Side-chain substitutions in a nanobody directed at a DUF222 protein

The target is a DUF222 domain-containing protein from Microbacterium: MTTIDQRCADILAPATELLAATVSAGFNQTGIPSALEAARELRAVLAQGTDGISSDTYLDWHATADDMLESMIRELEQGDPVAARKILTDPRLGLHKLTIACAGMPGW

The starting nanobody, numbered sequentially rather than by an antibody scheme, is: DVQLVESGGGLVQPGGSLRLSCAASESISRFFFMAWYRQGPGEQRELVAVIIGSGITIYADSVKGRFTISRDNAKNMVYLLMSNLRPEDTAVYYCNRIGDGPWGQGTQVTVSS

Modelled complex:
């Protein structure tokens, strides 16, 4: 069972690395393997499920987050990290709702 | 509904320096990431610099070592310190949360030899 506080703490590092690596890869392509690894790590946290999480904003984000990550992985594997960044930063589908759900927590 | 207003642009000679400012209408401590973009003449708007969370910074290769992004949460300001400016840095500069419009007016930087 996981609280929203614990989930936000667990997601912080892989979400931060995903954003940083994807942005870096858009500039020079060398960050694609790091971005793929961070995306896979974030998917592993999501795979633990939502039992115990009561935040509606988080649950709304979580419901489509794996599909968003899968789309990013496809773009990264095709060598298009700019497209991957645009998916990750899309205000509807990307990290925006996650950052709202975790706002005010340590590191966020 | 946060408003972001860019300022600090101007005309400078190559090798010069400018500090761009981005003033926010509310506390920026709640924004996990902030960024500067630029749009040169006839070009697409492009990402230049990003600051994330605890202060992780990432730069386009063309500006790395010359530009520094920073934030001052107490003053609700994001900055871009630009040094050793080159003619190719000529652009309108915008701040924003990555991919989170709307865009402001921007601030013009012109580097002319």
């Amino acid at each position: 069972m996981t609280t929203i506080d614990q989930r936000c703490a667990d997601i912080l590092a892989p979400a931060t690395e995903l954003l940083a690596a994807t942005v870096s890869a858009g500039f020079n392509q060398t960050g694609i393997p790091s971005a793929l690894e961070a995306a896979r790590e974030l998917r592993a946290v999501l795979a633990q499920g939502t039992d115990g999480i009561s935040s509606d904003t988080y649950l709304d984000w979580h419901a489509t987050a794996d599909d968003m990550l899968e789309s990013m992985i496809r773009e990264l594997e095709q060598g298009d990290p700019v497209a991957a960044r645009k998916i990750l930063t899309d205000p509807r589908l990307g990290l925006h709702k996650l950052t709202i759900a975790c706002a005010g927590m340590p590191g966020w | 509904d946060v408003q972001l207003v860019e300022s600090g642009g101007g005309l400078v000679q190559p090798g010069g320096s400018l500090r761009l400012s981005c003033a926010a209408s509310e506390s920026i401590s709640r924004f996990f990431f902030m960024a500067w973009y630029r749009q040169g003449p006839g070009e697409q708007r492009e990402l230049v610099a990003v600051i994330i969370g605890s202060g992780i910074t990432i730069y386009a290769d063309s500006v790395k070592g010359r530009f520094t992004i920073s934030r001052d949460n107490a003053k609700n300001m994001v900055y871009l310190l630009m040094s050793n400016l080159r003619p190719e840095d000529t652009a309108v500069y915008y701040c924003n949360r990555i991919g989170d419009g709307p865009w402001g007016q921007g601030t013009q930087v012109t580097v002319s030899s």

All structures and binding outcomes described here are computed predictions, and none has been measured in an assay.

The first design, V50Y/I52F/R97N, is classified as strongly affinity-reducing in prediction. In the starting binder, CDR2 residue Ile52 rests on target Leu19 and Ala20, while Val50 grazes target Val23 and CDR3 residue Arg97 grazes target His96. The variant cannot be placed reliably, perhaps because two aromatic rings crowd the target helix.

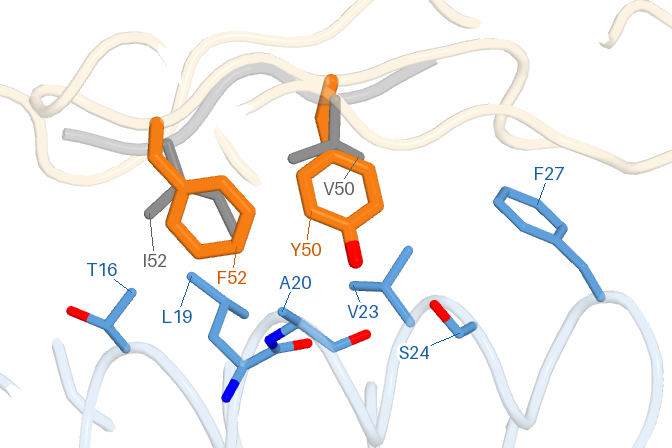
I52F and V50Y laid onto the earlier pose near target Leu19, Ala20 and Val23, with old side chains gray, new ones orange and target residues blue. Each close-up shows one of several predicted models, with close polar atoms joined by dashes; some don't hold up in repeat predictions, and the text doesn't count them.

Following F33L/I52Y/I58Y, predicted affinity decreases sharply relative to the start. The binder's original Phe33, in CDR1, and Ile52 share target Leu19, and its Ile58 spans target Ala20, Val23, Ser24 and Phe27. No dependable complex emerges, so a poor fit of the bulky tyrosines is only a conjecture.

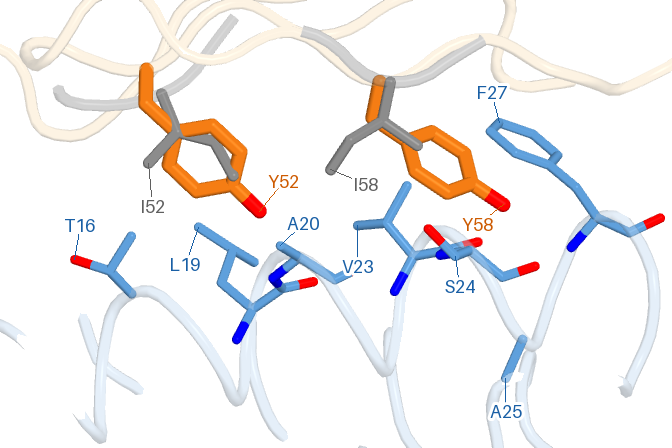
I58Y and I52Y laid onto the earlier pose near target Leu19, Ala20, Val23 and Phe27.

F32P/I98S/D100N is expected to make a much worse binder. It removes the CDR1 ring lying against target Leu12, Leu19, Thr99 and Trp108, the CDR3 isoleucine touching target Thr89, and a charge near target Pro91 and His96. The binding mode becomes uncertain, plausibly through loss of hydrophobic surface.

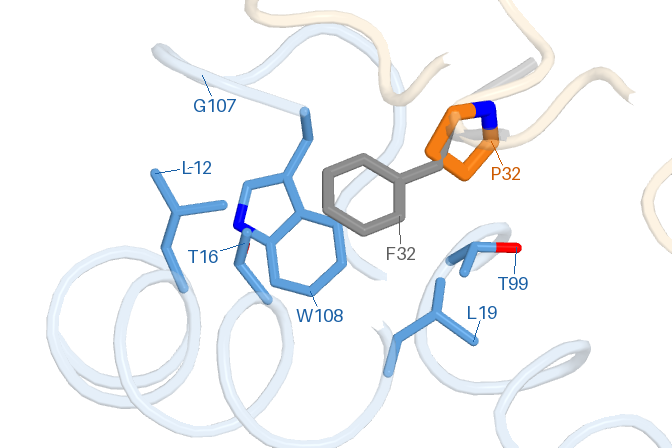
F32P laid onto the earlier pose near target Leu12, Leu19, Thr99 and Trp108.

The prediction classes F32Y/I56L/Y59F as strongly affinity-reducing. Binder Tyr32 keeps most of the phenylalanine's partners and hydrogen-bonds to target Thr16, but leaves target Leu19. CDR2 positions 56 and 59 stay peripheral, and framework Asp61 loses its hydrogen bond to target Asn28. The hydroxyl may suit this largely nonpolar site poorly, although the contacts hardly explain so large a decline.

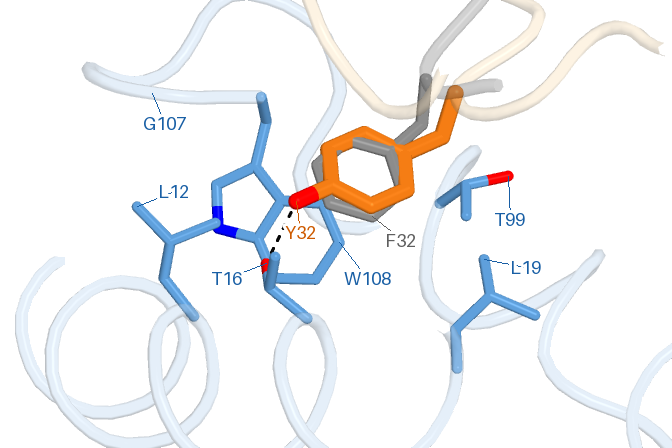
F32Y among target Leu12, Thr16, Leu19 and Trp108.

Computed affinity falls steeply with F32L/I52Y/R97Y, and no credible pose is found. Leucine offers less surface than binder Phe32 to the patch around target Trp108, while tyrosines put rings beside target Ala20 and His96. Any of these changes could be responsible.

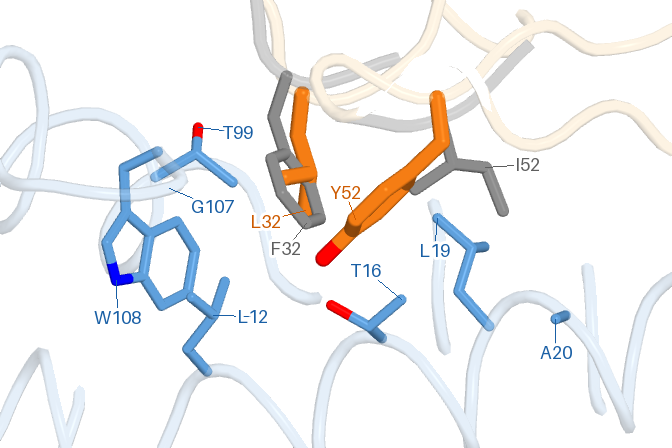
F32L and I52Y laid onto the earlier pose near target Leu12, Leu19, Ala20 and Trp108.

I56Y/I58L/D100E yields a much poorer predicted binder. Its Tyr56 reaches target Ala20 and its Glu100 forms a salt bridge with target Arg85, but Leu58 gives up target Ser24 and Phe27, and the bond to target Asn28 disappears. Leucine branches farther from the backbone than isoleucine and may follow this helix less closely.

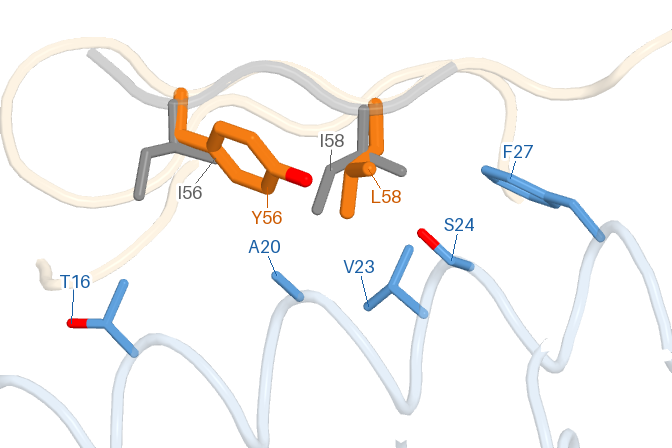
I58L and I56Y beside target Thr16, Ala20, Ser24 and Phe27.

F31L/I56T/I58V is predicted to be affinity-enhancing and replaces the start as the current lead. Binder Val58, branched like isoleucine, keeps the same partners. Binder Thr56 and Ile52 settle against target Thr16, and Ile98 meets target Arg85, although the bond to target Asn28 is again lost. CDR1 position 31 makes no lasting contact before or after, which suggests that the gain comes from a closer fit of CDR2.

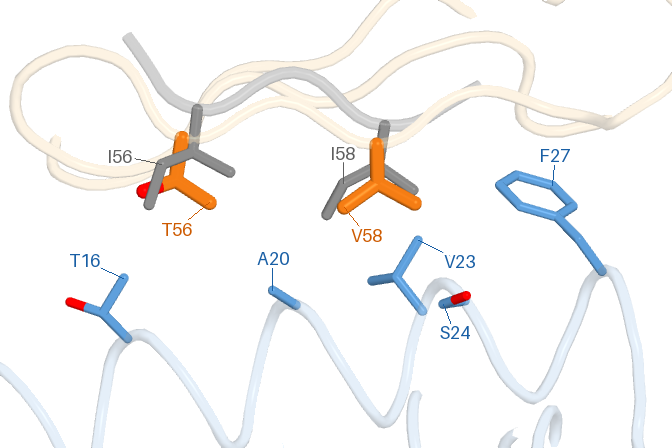
I58V and I56T beside target Thr16, Ala20, Val23 and Phe27.

With the current lead as reference, modelled affinity decreases following S29G/V50L/Y59H. The larger binder Leu50 moves from target Val23 to Leu19 and Ala20, and positions 29 and 59 lose faint contacts with target Trp108 and Phe27, respectively. The nanobody shifts, possibly to accommodate the leucine, taking its Phe32 off target Leu12 and Trp108 and its framework Leu47 off target Phe27.

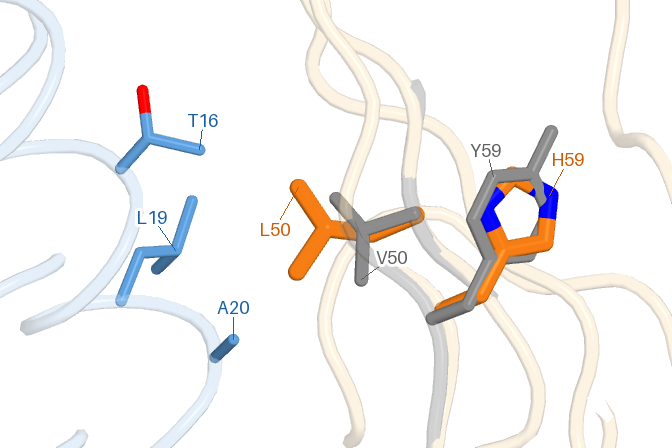
V50L and Y59H near target Thr16, Leu19 and Ala20, with the old binder laid onto the new pose.

F32L/I52W/G53E makes for a far worse binder in prediction. In a rearranged complex, binder Trp52 takes over target Thr99 and Trp108 from position 32, Leu32 moves to target Pro91, and Glu53 hydrogen-bonds to target His96. These contacts apparently fail to compensate for binder Val58 leaving target Val23 and Ser24, and Leu47 leaving target Phe27.

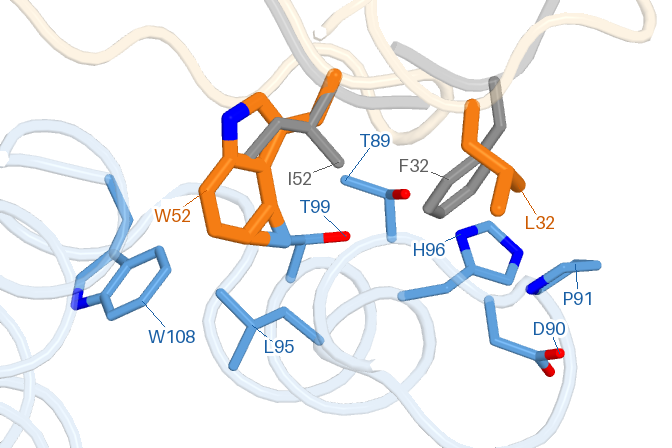
I52W and F32L near target Pro91, Leu95, Thr99 and Trp108, with the old binder laid onto the new pose.

T56R is classified as roughly affinity-neutral in prediction and is not retained. The arginine stays on target Thr16, reaches target Ala20 and forms a salt bridge with target Glu17, while binder Ile98 loses target Arg85. An exposed ion pair may only just repay the cost of shedding water.

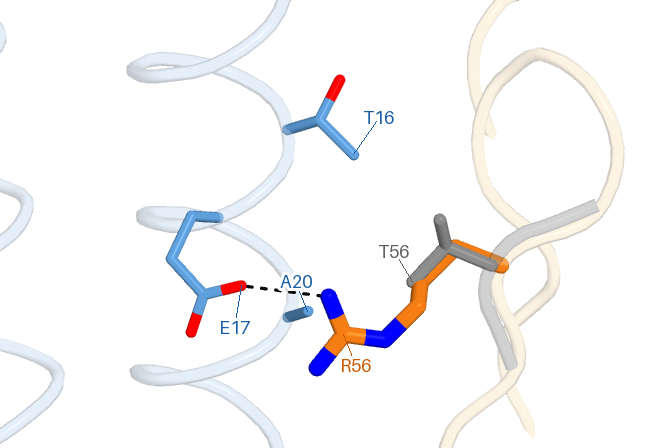
T56R beside target Thr16, Glu17 and Ala20.

Expected affinity drops greatly after G53V/V58Q/Y59V, leaving the pose unresolved. Binder positions 53 and 59 previously only skimmed target Gly107 and Phe27, whereas Val58 lay along the helix around target Val23. A polar glutamine may be unsuited there, and replacing glycine could also strain CDR2.

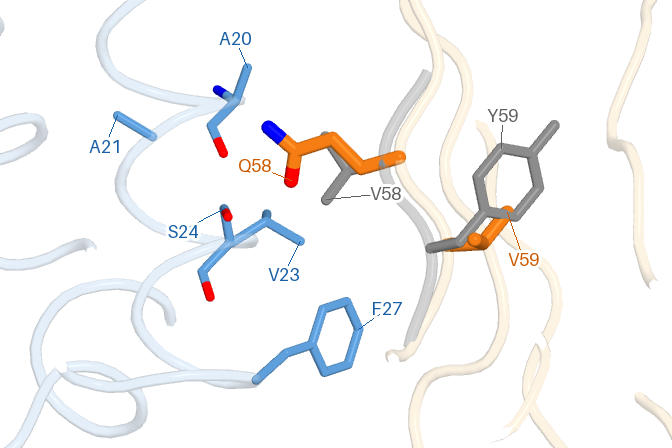
V58Q and Y59V laid onto the earlier pose near target Ala20, Val23, Ser24 and Phe27.

R97T gives an essentially unchanged predicted binder, so the current lead stands. A glancing contact with target His96 vanishes, as does that between binder Ile98 and target Arg85. The long side chain at CDR3 position 97 seems to contribute little in this background.

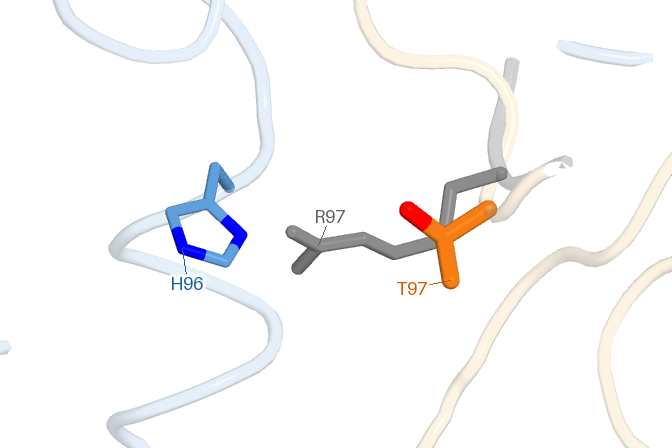
R97T beside target His96.

I52V/V58I/R97V is computed to be strongly affinity-reducing. Binder Val52 holds target Leu19 but no longer reaches Thr16 or Ala20, Ile58 keeps the valine's partners, and Val97 has no stable contact. Since threonine is tolerated at 97, the shortening at 52 is a likely cause, though the return to Ile58 may also matter.

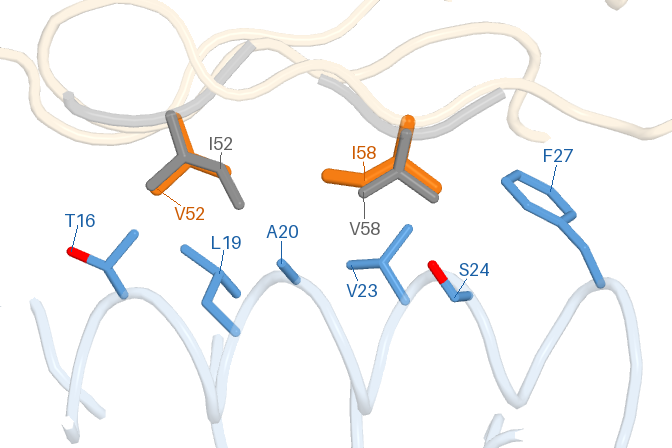
V58I and I52V beside target Thr16, Leu19, Ala20 and Val23.

Predicted affinity increases with S54R, and this design becomes the current lead. Where the CDR2 serine only brushes target Gly107, arginine lies against it. The substitution stands alone, so the gain is its own, probably because a long side chain can cover the loop backbone that glycine leaves exposed.

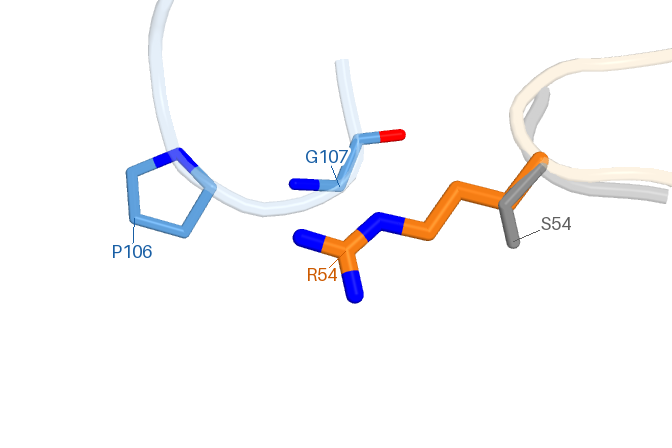
S54R beside target Pro106 and Gly107.

F33V/V58H/I98H is modelled as a much worse binder. Its Val33 still meets target Leu19, but His58 retains only target Ala20, and His98 keeps target Thr89 while losing Leu19. The nanobody shifts, and its Tyr37 and Arg45 replace Leu47 at target Phe27. Polar rings appear to be poor replacements for these aliphatic side chains.

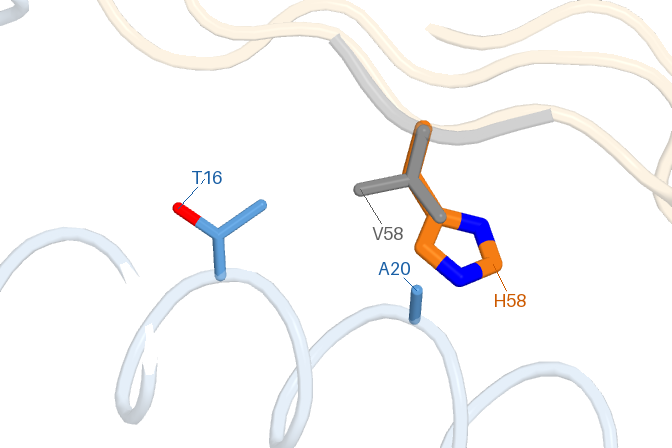
V58H near target Thr16 and Ala20, with the old binder laid onto the new pose.

F32M/F33S/V58A falls into the strongly affinity-reducing class of predictions. Binder Met32 and Ser33 scarcely reach target Thr99 and Leu19, respectively, and Ala58 keeps only target Phe27. As the pose changes, binder Arg54 and Thr56 also lose their partners, consistent with too little hydrophobic bulk remaining to seat the loops.

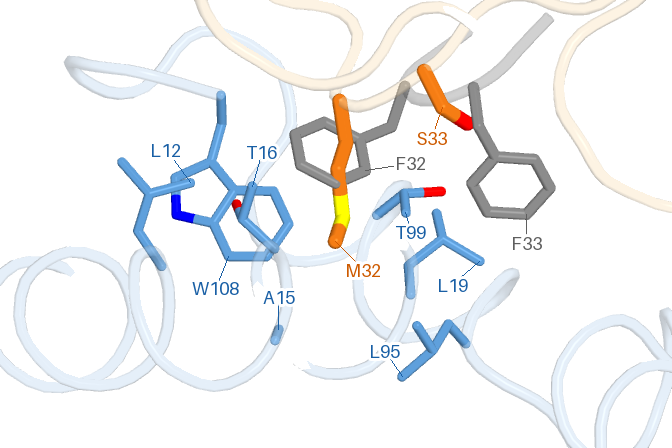
F32M and F33S among target Leu12, Leu19, Thr99 and Trp108.

Following T56S/Y59W/I98N, computed affinity decreases sharply. Binder Ser56 gains target Leu12 and a hydrogen bond to Thr16, but Trp59 finds no steady partner and Asn98 loses target Leu19. The complex rearranges, separating binder Phe32, Leu47 and Val50 from target Leu12, Phe27 and Val23, respectively. The lost nonpolar contact presumably outweighs the new bond.

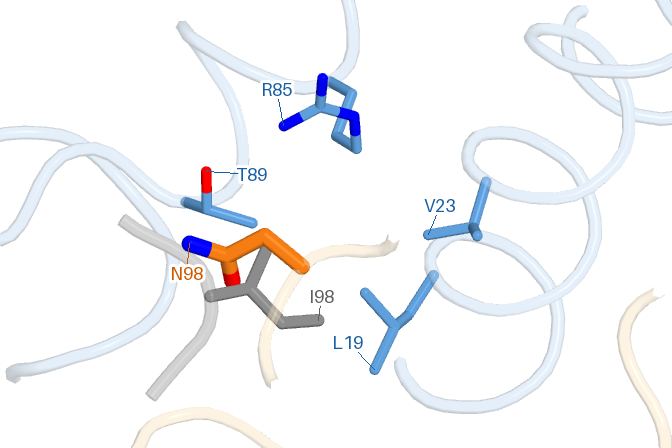
I98N among target Leu19, Val23, Arg85 and Thr89.

R54Q/T56K/V58H is expected to produce a far weaker binder. Its Gln54 loosens from target Gly107, Lys56 adds target Leu12, and His58 again holds only target Ala20. The binder moves, withdrawing Phe32 from target Leu12 and Trp108 and Leu47 from target Phe27. Both His58 designs shift, which implicates that residue without isolating it.

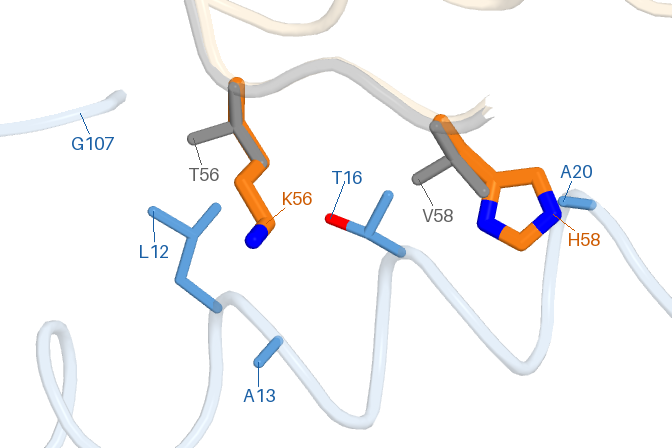
V58H and T56K near target Leu12, Thr16 and Ala20, with the old binder laid onto the new pose.

G53N/I98L/G99T is classified as affinity-enhancing in prediction and becomes the current lead. Binder Leu98 keeps target Leu19 and Thr89, adds target Arg85, and makes backbone hydrogen bonds with the latter two. Binder Thr99 covers target Pro91 and His96, where glycine made no steady contact, while Asn53 stays marginal. Target His96 also gains contact with binder Phe33 and a backbone hydrogen bond with binder Arg97, and binder Asp100 forms a salt bridge with target Arg85. This suggests a better seated CDR3, although the substitutions cannot be credited separately.

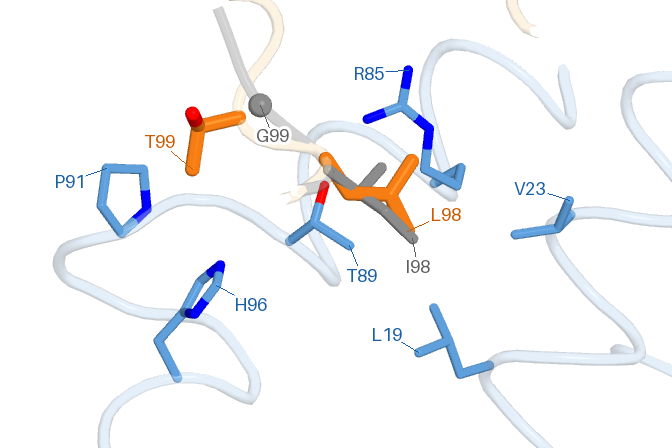
I98L and G99T among target Leu19, Arg85, Thr89, Pro91 and His96.

The best design overall carries F31L/G53N/S54R/I56T/I58V/I98L/G99T, has a confidently modelled interface, and is predicted to bind far better than the start: DVQLVESGGGLVQPGGSLRLSCAASESISRLFFMAWYRQGPGEQRELVAVIINRGTTVYADSVKGRFTISRDNAKNMVYLLMSNLRPEDTAVYYCNRLTDGPWGQGTQVTVSS

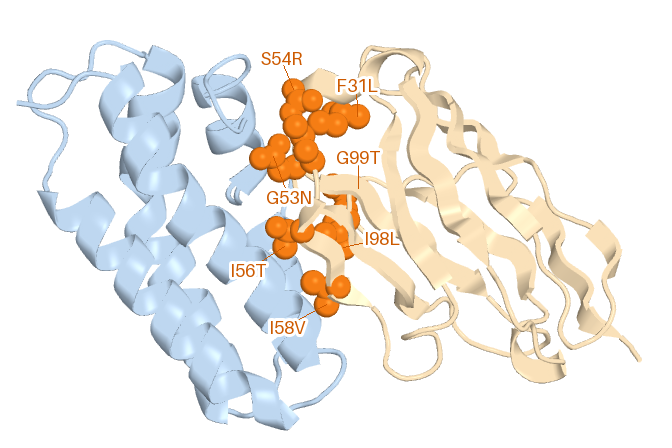
The final complex, with the target pale blue, the binder pale orange and side chains that differ from the start as orange spheres.

Taken together, the predictions favor a binder that covers the target's helical face from Leu12 to Phe27 with closely fitted hydrophobic side chains. In CDR1 they favor phenylalanine at 32, against target Leu12, Thr99 and Trp108, and at 33, against target Leu19, Thr89, Leu95 and His96. In CDR2 they favor the compact, branched Val50, Ile52 and Val58, with framework Leu47 and Ala60 meeting target Phe27. Toward the edge, binder position 56 accepts threonine or arginine beside target Thr16, and position 54 benefits from an arginine that reaches target Gly107. In CDR3, the preferred combination is an aliphatic Leu98, a small Thr99 and an acidic Asp100, supported by backbone hydrogen bonds with target Arg85, Thr89 and His96.

The predictions disfavor designs that replace binder Phe32 or Phe33, enlarge position 50, put rings at 52 or 58, trim those two to valine and alanine respectively, or introduce polar residues at 58 or 98, although this evidence comes from combined substitutions. They also give little reason to pursue a new hydrogen bond or salt bridge at the expense of the hydrophobic fit.